A minibinder against a MaoC-like domain-containing protein

The binder covered an exposed β-strand and an adjoining, largely nonpolar patch of helices and loops on its target, a MaoC-like domain-containing protein from Hyphomicrobiales. All structures and effects on binding described here came from computational prediction, not from laboratory measurement.

Target sequence: MSVFTGAEFHKQGIHTVRSIALKAGLKDCIAQGMMESCWASEYLTRLFGESFLSTGKHFTTYLSPVYPRDTITIEGEVVGSVSENGKVRVEVEYWLLNQDGVTTAVGHGSSLL

Starting binder, 82 residues: MRERETLIFEDENGRRYRVDIEIIEEEDVYRLRLIIRNLDQPDQEPFEAEFIIPKAWMSLQDVKDFAGAYLSLAAGLRLLPQ

Modelled complex:
Amino acid sequence: MSVFTGAEFHKQGIHTVRSIALKAGLKDCIAQGMMESCWASEYLTRLFGESFLSTGKHFTTYLSPVYPRDTITIEGEVVGSVSENGKVRVEVEYWLLNQDGVTTAVGHGSSLL
Amino acid sequence: MRERETLIFEDENGRRYRVDIEIIEEEDVYRLRLIIRNLDQPDQEPFEAEFIIPKAWMSLQDVKDFAGAYLSLAAGLRLLPQ
């Protein structure tokens, strides 16, 4: 399943995602949102692997603008786990930070293991 | 305001998905919710995504366009005729 891999976008860096969205005719505000959601999706996919693509949950709150020359870092931590239908769902919290330490987005995600 | 829509999509392998799209207007934000269910595995928990988007960033139409872009560009899904 290739849903939400974001792998092609992330291989070419954050500015490539924004450029692809703009070339598709999307407004810049949408391109920014796509850029950040793809970063978060890549982060969660690296943590959970293929299970994120099928049982994942992905929640993002946008806080501050991201400009074309910004450098964005994503950080996160596991915050808990619960039993779900005989499996374990692990939850993480994550933050996107620009080069000045400003939080541009926050979110959480989870997946079954 | 609350807008809801259910559409059928397919991935590159022809697998079909039911996508429930909901946009809820709150005081300062739009809440965009996407629930994506694999129709070939109906007992599987769906993939869920939610985006909280400041109204200063996006109009209602922009949020709709974002949802479409997310499904097509990030998720790799193609809308099927309804």

In the starting model, the binder's fourth strand paired with the target strand, with Glu48, Glu50 and Ile52 forming backbone hydrogen bonds to target Gly56, His58, Thr60 and Tyr62. Binder Trp57 lay against target Tyr62, Ser64 and Pro65, while Phe66, Ala69 and Tyr70 of the binder helix gathered around target Met34.

(1) The Asp65→Ile variant was predicted to bind about as strongly as the starting design. In the binder helix, aspartate had only grazed target Ile30, whereas isoleucine made a nonpolar contact with it, and binder Asp62 also settled against that residue. The added contact brought no evident benefit, and the mutation was not kept.

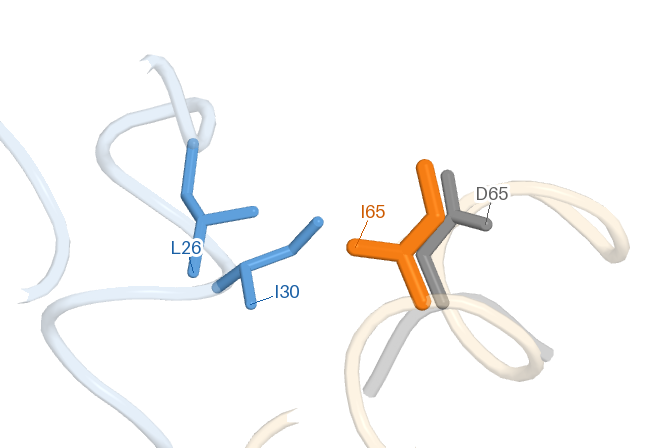
Asp65→Ile beside target Leu26 and Ile30, with the old side chain in gray, the new one in orange and target residues in blue. Here and below, any dashes link polar atoms that lie close in one sampled model; the discussion ignores those that don't recur across predictions.

(2) According to the model, Asp28→Gly with Phe47→Arg likely had little effect on binding. Binder loop position 28 made no lasting target contact in either form. On the fourth strand, Phe47 had lain against target Phe4, Phe52 and Gly56, while arginine met target Leu53 instead. Gains elsewhere, including a backbone hydrogen bond from binder Leu73 to target Phe4, may have offset the lost aromatic contacts. Neither mutation was retained.

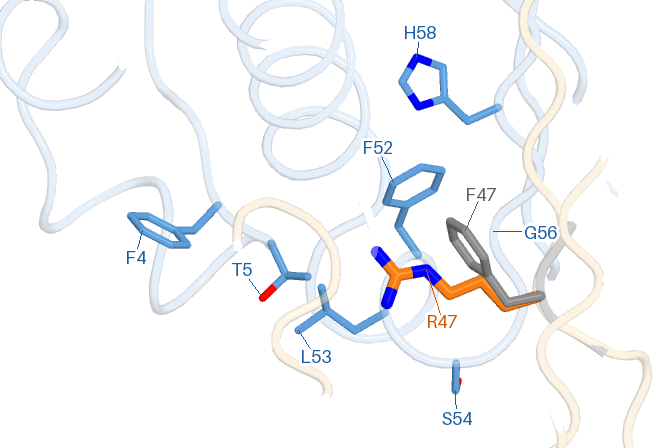
Phe47→Arg among target Phe4, Phe52, Leu53 and Gly56.

(3) With Ala75→Gln, the outcome was better predicted binding. This helix position stayed peripheral, the alanine skimming target Ser2, Val3 and Phe4 and the glutamine skimming target Leu53. However, binder Phe47 exchanged target Phe4 for Leu53 and His58, and binder Phe51 exchanged target Ser37 for His58. The benefit may therefore have been indirect, through a better seating of the strand. This variant became the running best.

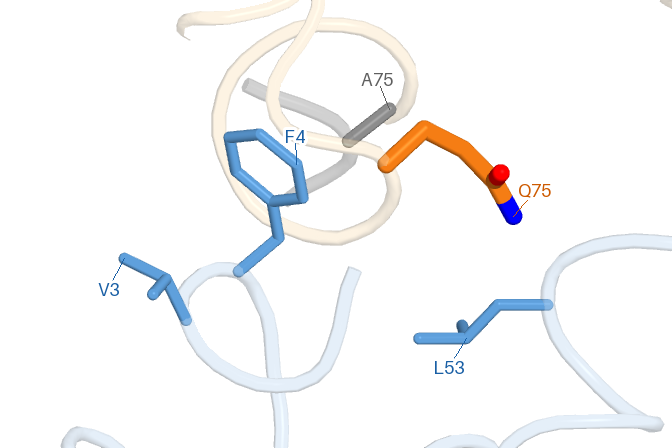
Ala75→Gln with target Val3, Phe4 and Leu53.

(4) The variant combining Phe47→Arg and Ile52→Thr was computed to bind less strongly than the running best. Arginine gave up the ring's contacts with target Phe52, Leu53, Gly56 and His58 for one with Ser54. Threonine preserved the backbone pairing and the contact with target Thr61, but binder Glu48 lost its hydrogen bond to target Gly56. Loosening near binder position 47 was a plausible cause, although the mutations were not separated. Both were discarded.

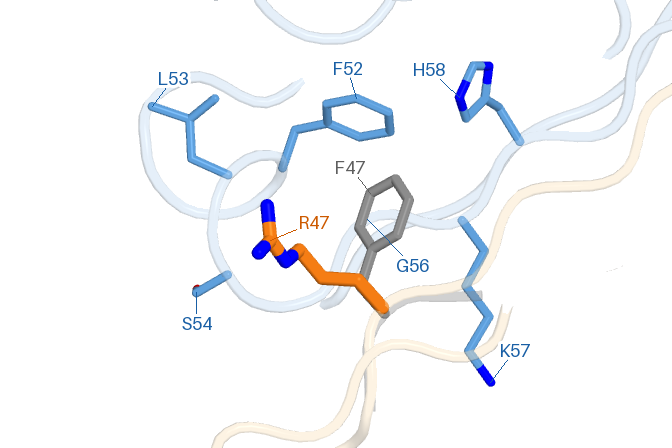
Phe47→Arg near target Phe52, Leu53, Ser54, Gly56 and His58.

(5) The model indicated that Tyr70→Phe likely diminished binding greatly. From the binder helix, tyrosine had contacted target Met34, Ser37 and His58 and formed a hydrogen bond to the histidine. With phenylalanine, the binder could not be placed reliably on the target. Because only the hydroxyl was removed, that hydrogen bond appeared to be an important anchor, and Tyr70 was kept.

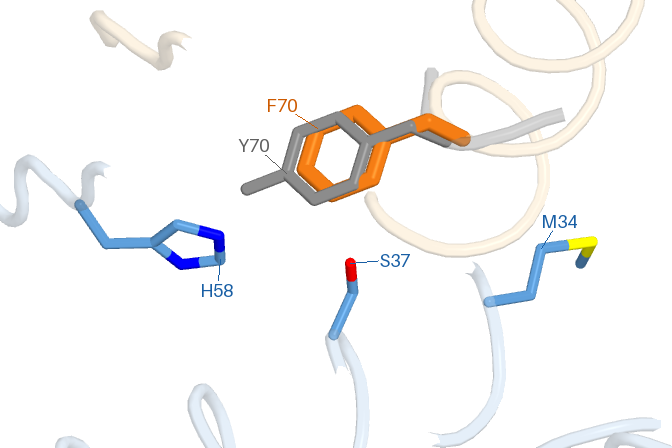
Tyr70→Phe with target Met34, Ser37 and His58.

(6) For Tyr17→Phe with Ala74→Ile, the result was worse predicted binding. Position 17, on the binder's second strand, had no consistent target contact before or after. In the helix, Ala74 had lightly brushed target Cys38, Ser41 and Leu53, whereas isoleucine pressed against target Met34 and Cys38. Binder Phe47 meanwhile lost target Leu53 and His58. The added bulk may have displaced it, though an effect of position 17 on the fold could not be excluded. The pair was dropped.

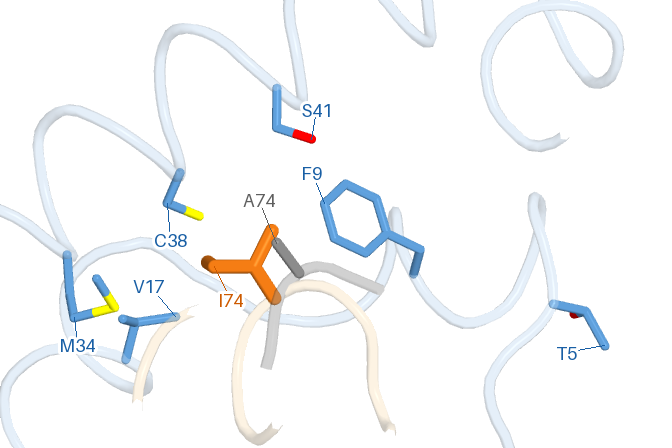
Ala74→Ile near target Met34, Cys38 and Ser41.

(7) The Asp62→Glu variant was expected to bind about as strongly as the running best. The longer side chain in the binder helix kept the salt bridge to target Lys27 and the contact with target Ile30, losing only that with Cys29. Either acid seemed able to reach the flexible lysine, and aspartate remained.

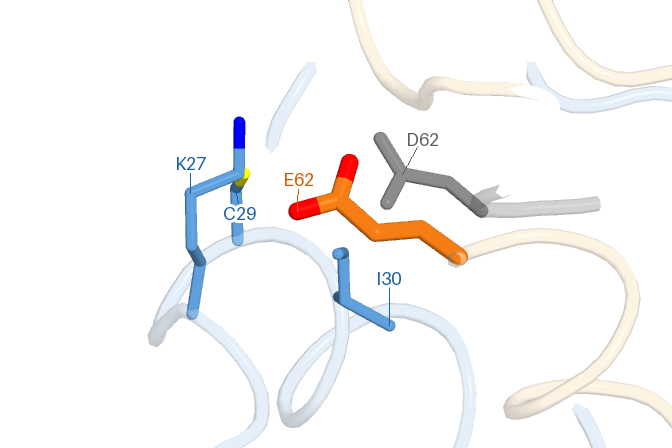
Asp62→Glu beside target Lys27, Cys29 and Ile30.

(8) By the model's account, Ile52→Tyr likely weakened binding. Tyrosine maintained the backbone hydrogen bonds to target Thr60 and Tyr62 and still rested on target Thr61, so the local contacts did not explain the decline. Farther along the strand, binder Phe47 again lost target Leu53 and His58, which may have outweighed gains elsewhere. Isoleucine was retained.

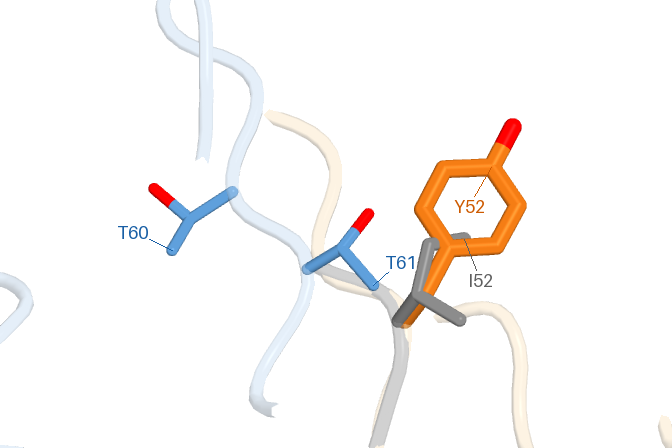
Ile52→Tyr with target Thr60 and Thr61.

(9) Combining Phe47→Arg with Phe66→Glu gave worse predicted binding. In the binder helix, Phe66 had nestled among target Ile30, Gly33, Met34 and Tyr62. Glutamate formed hydrogen bonds to the backbone of target Gly33 and Met34, and arginine to that of target Leu53, but the binder shifted and its Met58 left target Cys29 and Ile30. The new polar bonds probably did not repay the lost aromatic contacts and the cost of desolvating charges. Neither mutation could be blamed alone, and neither was kept.

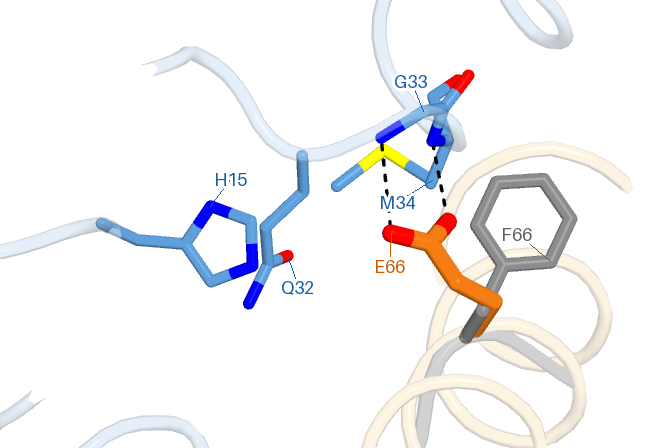
Phe66→Glu near target Gln32, Gly33 and Met34, with the old binder superimposed on the new pose.

(10) In the model, Phe47→Thr with Trp57→His likely reduced binding severely. Binder Phe47 had covered target Phe52, Leu53, Gly56 and His58, and binder Trp57 had spanned target Tyr62 through Pro65. No dependable complex emerged with the smaller, more polar replacements. Shrinking the side chains at both ends of the paired strand may have removed too much buried surface, but their separate contributions were unresolved. The running best stood.

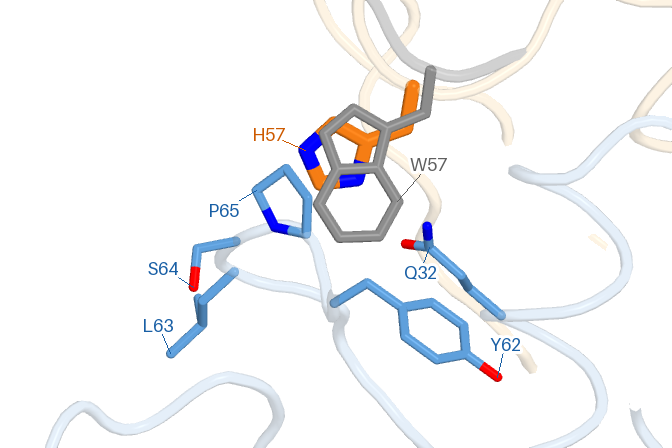
Trp57→His with target Tyr62, Leu63, Ser64 and Pro65.

(11) With Ile53→Tyr, the design was predicted to bind the target better. Both residues contacted target Tyr62 from the fourth strand, but the binder adopted a shifted pose. Its Pro54 regained target Tyr62 as its Trp57 lost that contact, and contacts with target Lys27 and Cys29 fell away. An aromatic ring may have offered the target tyrosine a broader partner than an aliphatic chain did. Tyr53 joined Gln75 in the running best.

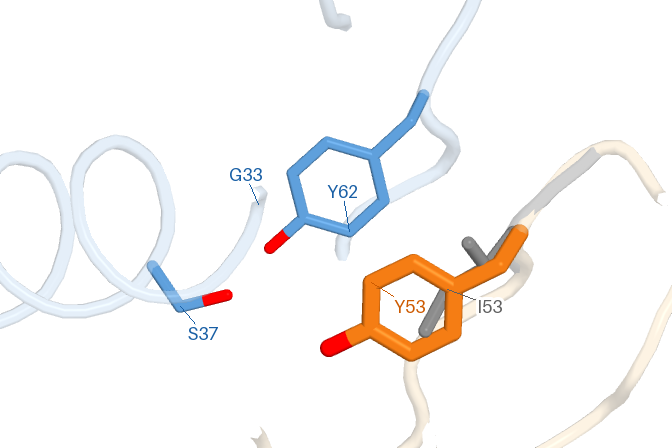
Ile53→Tyr with target Gly33, Ser37 and Tyr62, the old binder overlaid on the new pose.

(12) The Glu45→Pro variant was computed to bind about as strongly as the running best. In the loop before the binder's fourth strand, glutamate had scarcely reached target Ser54, whereas proline rested against target Thr55. Binder Glu48 exchanged its salt bridge to target Lys57 for a simple contact. These changes may have cancelled, and the variant was not adopted.

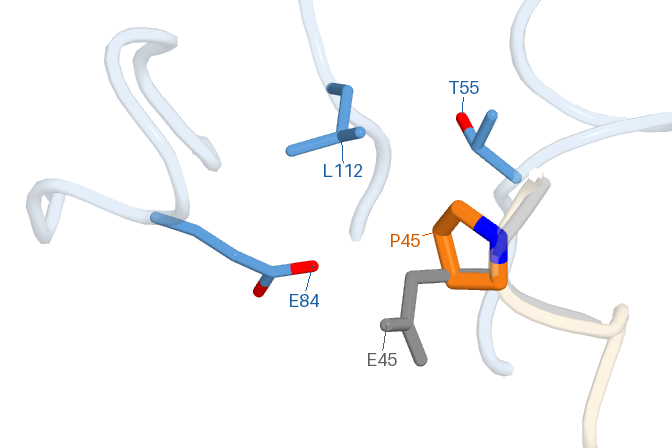
Glu45→Pro near target Thr55, Glu84 and Leu112, with the old binder superimposed on the new pose.

(13) The model suggested that Tyr53→Leu likely diminished binding. Leucine still met target Tyr62, but the binder moved, bringing its Asp62, Phe66 and Tyr70 against target Lys27, Tyr62 and Met34, respectively. These additions did not compensate, which suggested that hydrophobicity alone could not replace the tyrosine. Tyr53 stayed.

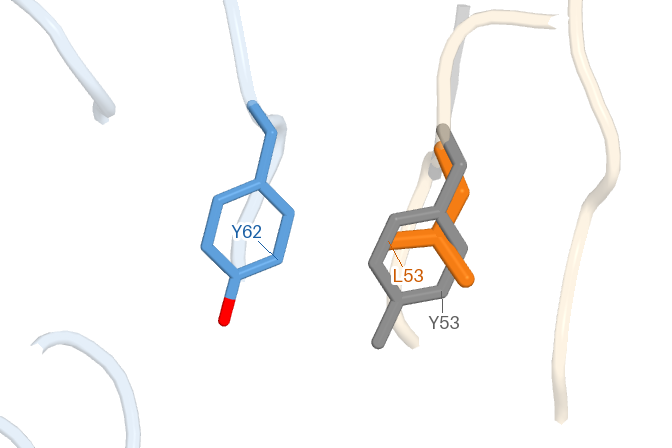
Tyr53→Leu beside target Tyr62, with the old binder overlaid on the new pose.

(14) For Ala74→Leu, predicted binding was far worse. Alanine had sat just within reach of target Cys38, Ser41 and Leu53, yet the larger leucine kept only a glancing contact with Leu53. The binder was displaced, and its Phe47 lost target His58. Together with the earlier variant containing Ile74, this implied little room for bulk at this point on the helix. Alanine was retained.

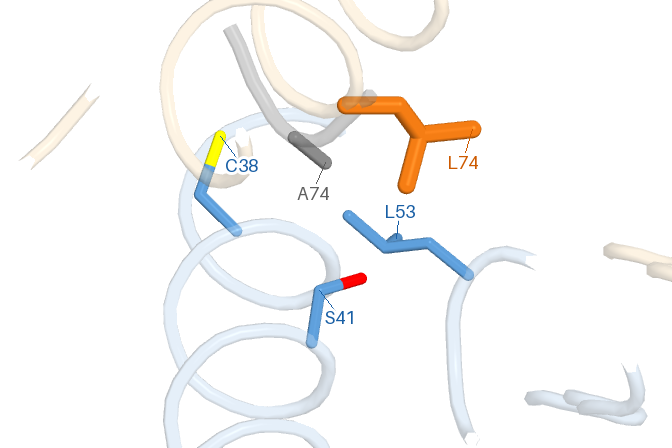
Ala74→Leu with target Cys38, Ser41 and Leu53.

(15) The variant carrying Glu45→Pro and Asp65→His was predicted to bind more strongly than the running best. Proline again met target Thr55, and the salt bridge to target Lys57 was again lost. Binder Asp65 had by now only skirted target Ala7 and His10, whereas histidine lay against target Leu26. Binder Ser72 also gained a hydrogen bond to the backbone of target His10. Since proline alone had been neutral, the gain probably required histidine, whose largely uncharged ring should suit a leucine neighbour better than a carboxylate would. Both mutations were carried forward.

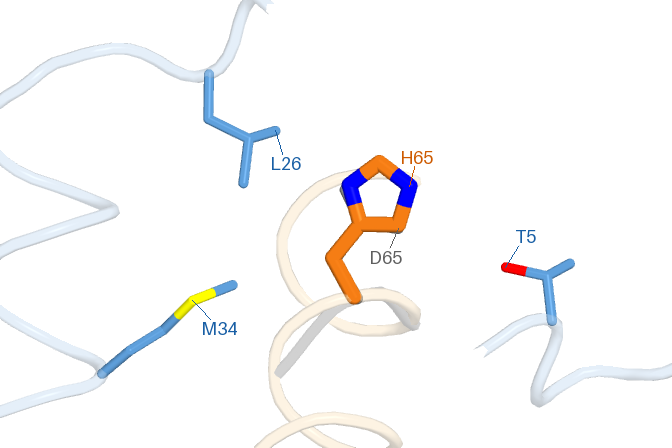
Asp65→His near target Thr5, Leu26 and Met34, with the old binder superimposed on the new pose.

(16) According to the model, the reversion Tyr53→Ile likely weakened binding. Isoleucine still touched target Tyr62, and a change in pose restored the salt bridge between binder Asp62 and target Lys27. However, binder Pro54, Trp57 and Lys64 lost target Tyr62, Ile30 and Val3, respectively. Tyrosine again appeared to support a more favorable overall placement, and it was kept.

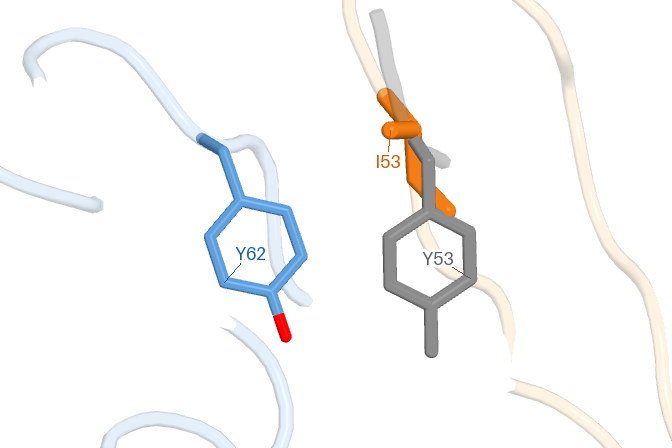
Tyr53→Ile beside target Tyr62, with the old binder overlaid on the new pose.

The best design overall was variant 15, which carried Glu45→Pro, Ile53→Tyr, Asp65→His and Ala75→Gln. Its interface was modelled with confidence, and its predicted binding was far better than that of the starting design.

Final sequence: MRERETLIFEDENGRRYRVDIEIIEEEDVYRLRLIIRNLDQPDQPPFEAEFIYPKAWMSLQDVKHFAGAYLSLAQGLRLLPQ

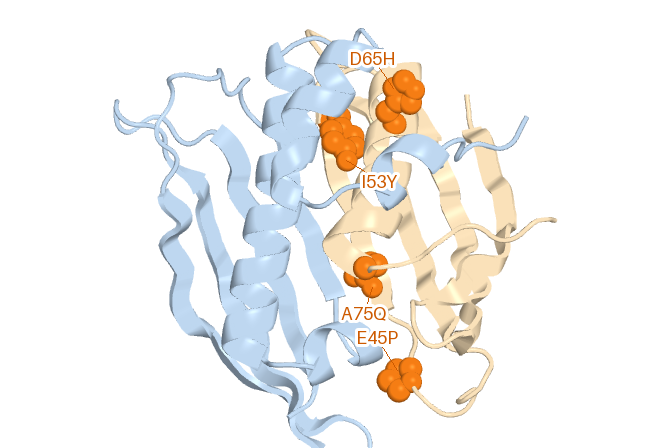
The whole final complex, with the target in pale blue, the binder in pale orange and the side chains that differ from the start as orange spheres.

Taken together, the predictions favored a binder that paired with the target strand through the backbone of positions 48, 50 and 52 and surrounded that pairing with aromatic side chains. The clearest preferences were for binder Tyr70, hydrogen-bonded to target His58, and binder Tyr53, which outperformed isoleucine and leucine against target Tyr62. Binder Phe47, Trp57 and Phe66 covered nearby surface, although they were changed only in double mutants, one of which tolerated Arg47. On the helix, the predictions favored glutamine at 75 and, in the presence of Pro45, histidine at 65 against target Leu26.

The changes to avoid in the binder were removal of the Tyr70 hydroxyl, bulky aliphatic residues at 74, tyrosine in place of Ile52, and paired polar replacements of the interface aromatics. Salt bridges to target Lys27 and Lys57 appeared dispensable, as the final design had neither. Added contacts did not by themselves improve predicted binding, which seemed to depend more on how the strand and helix sat on the target together.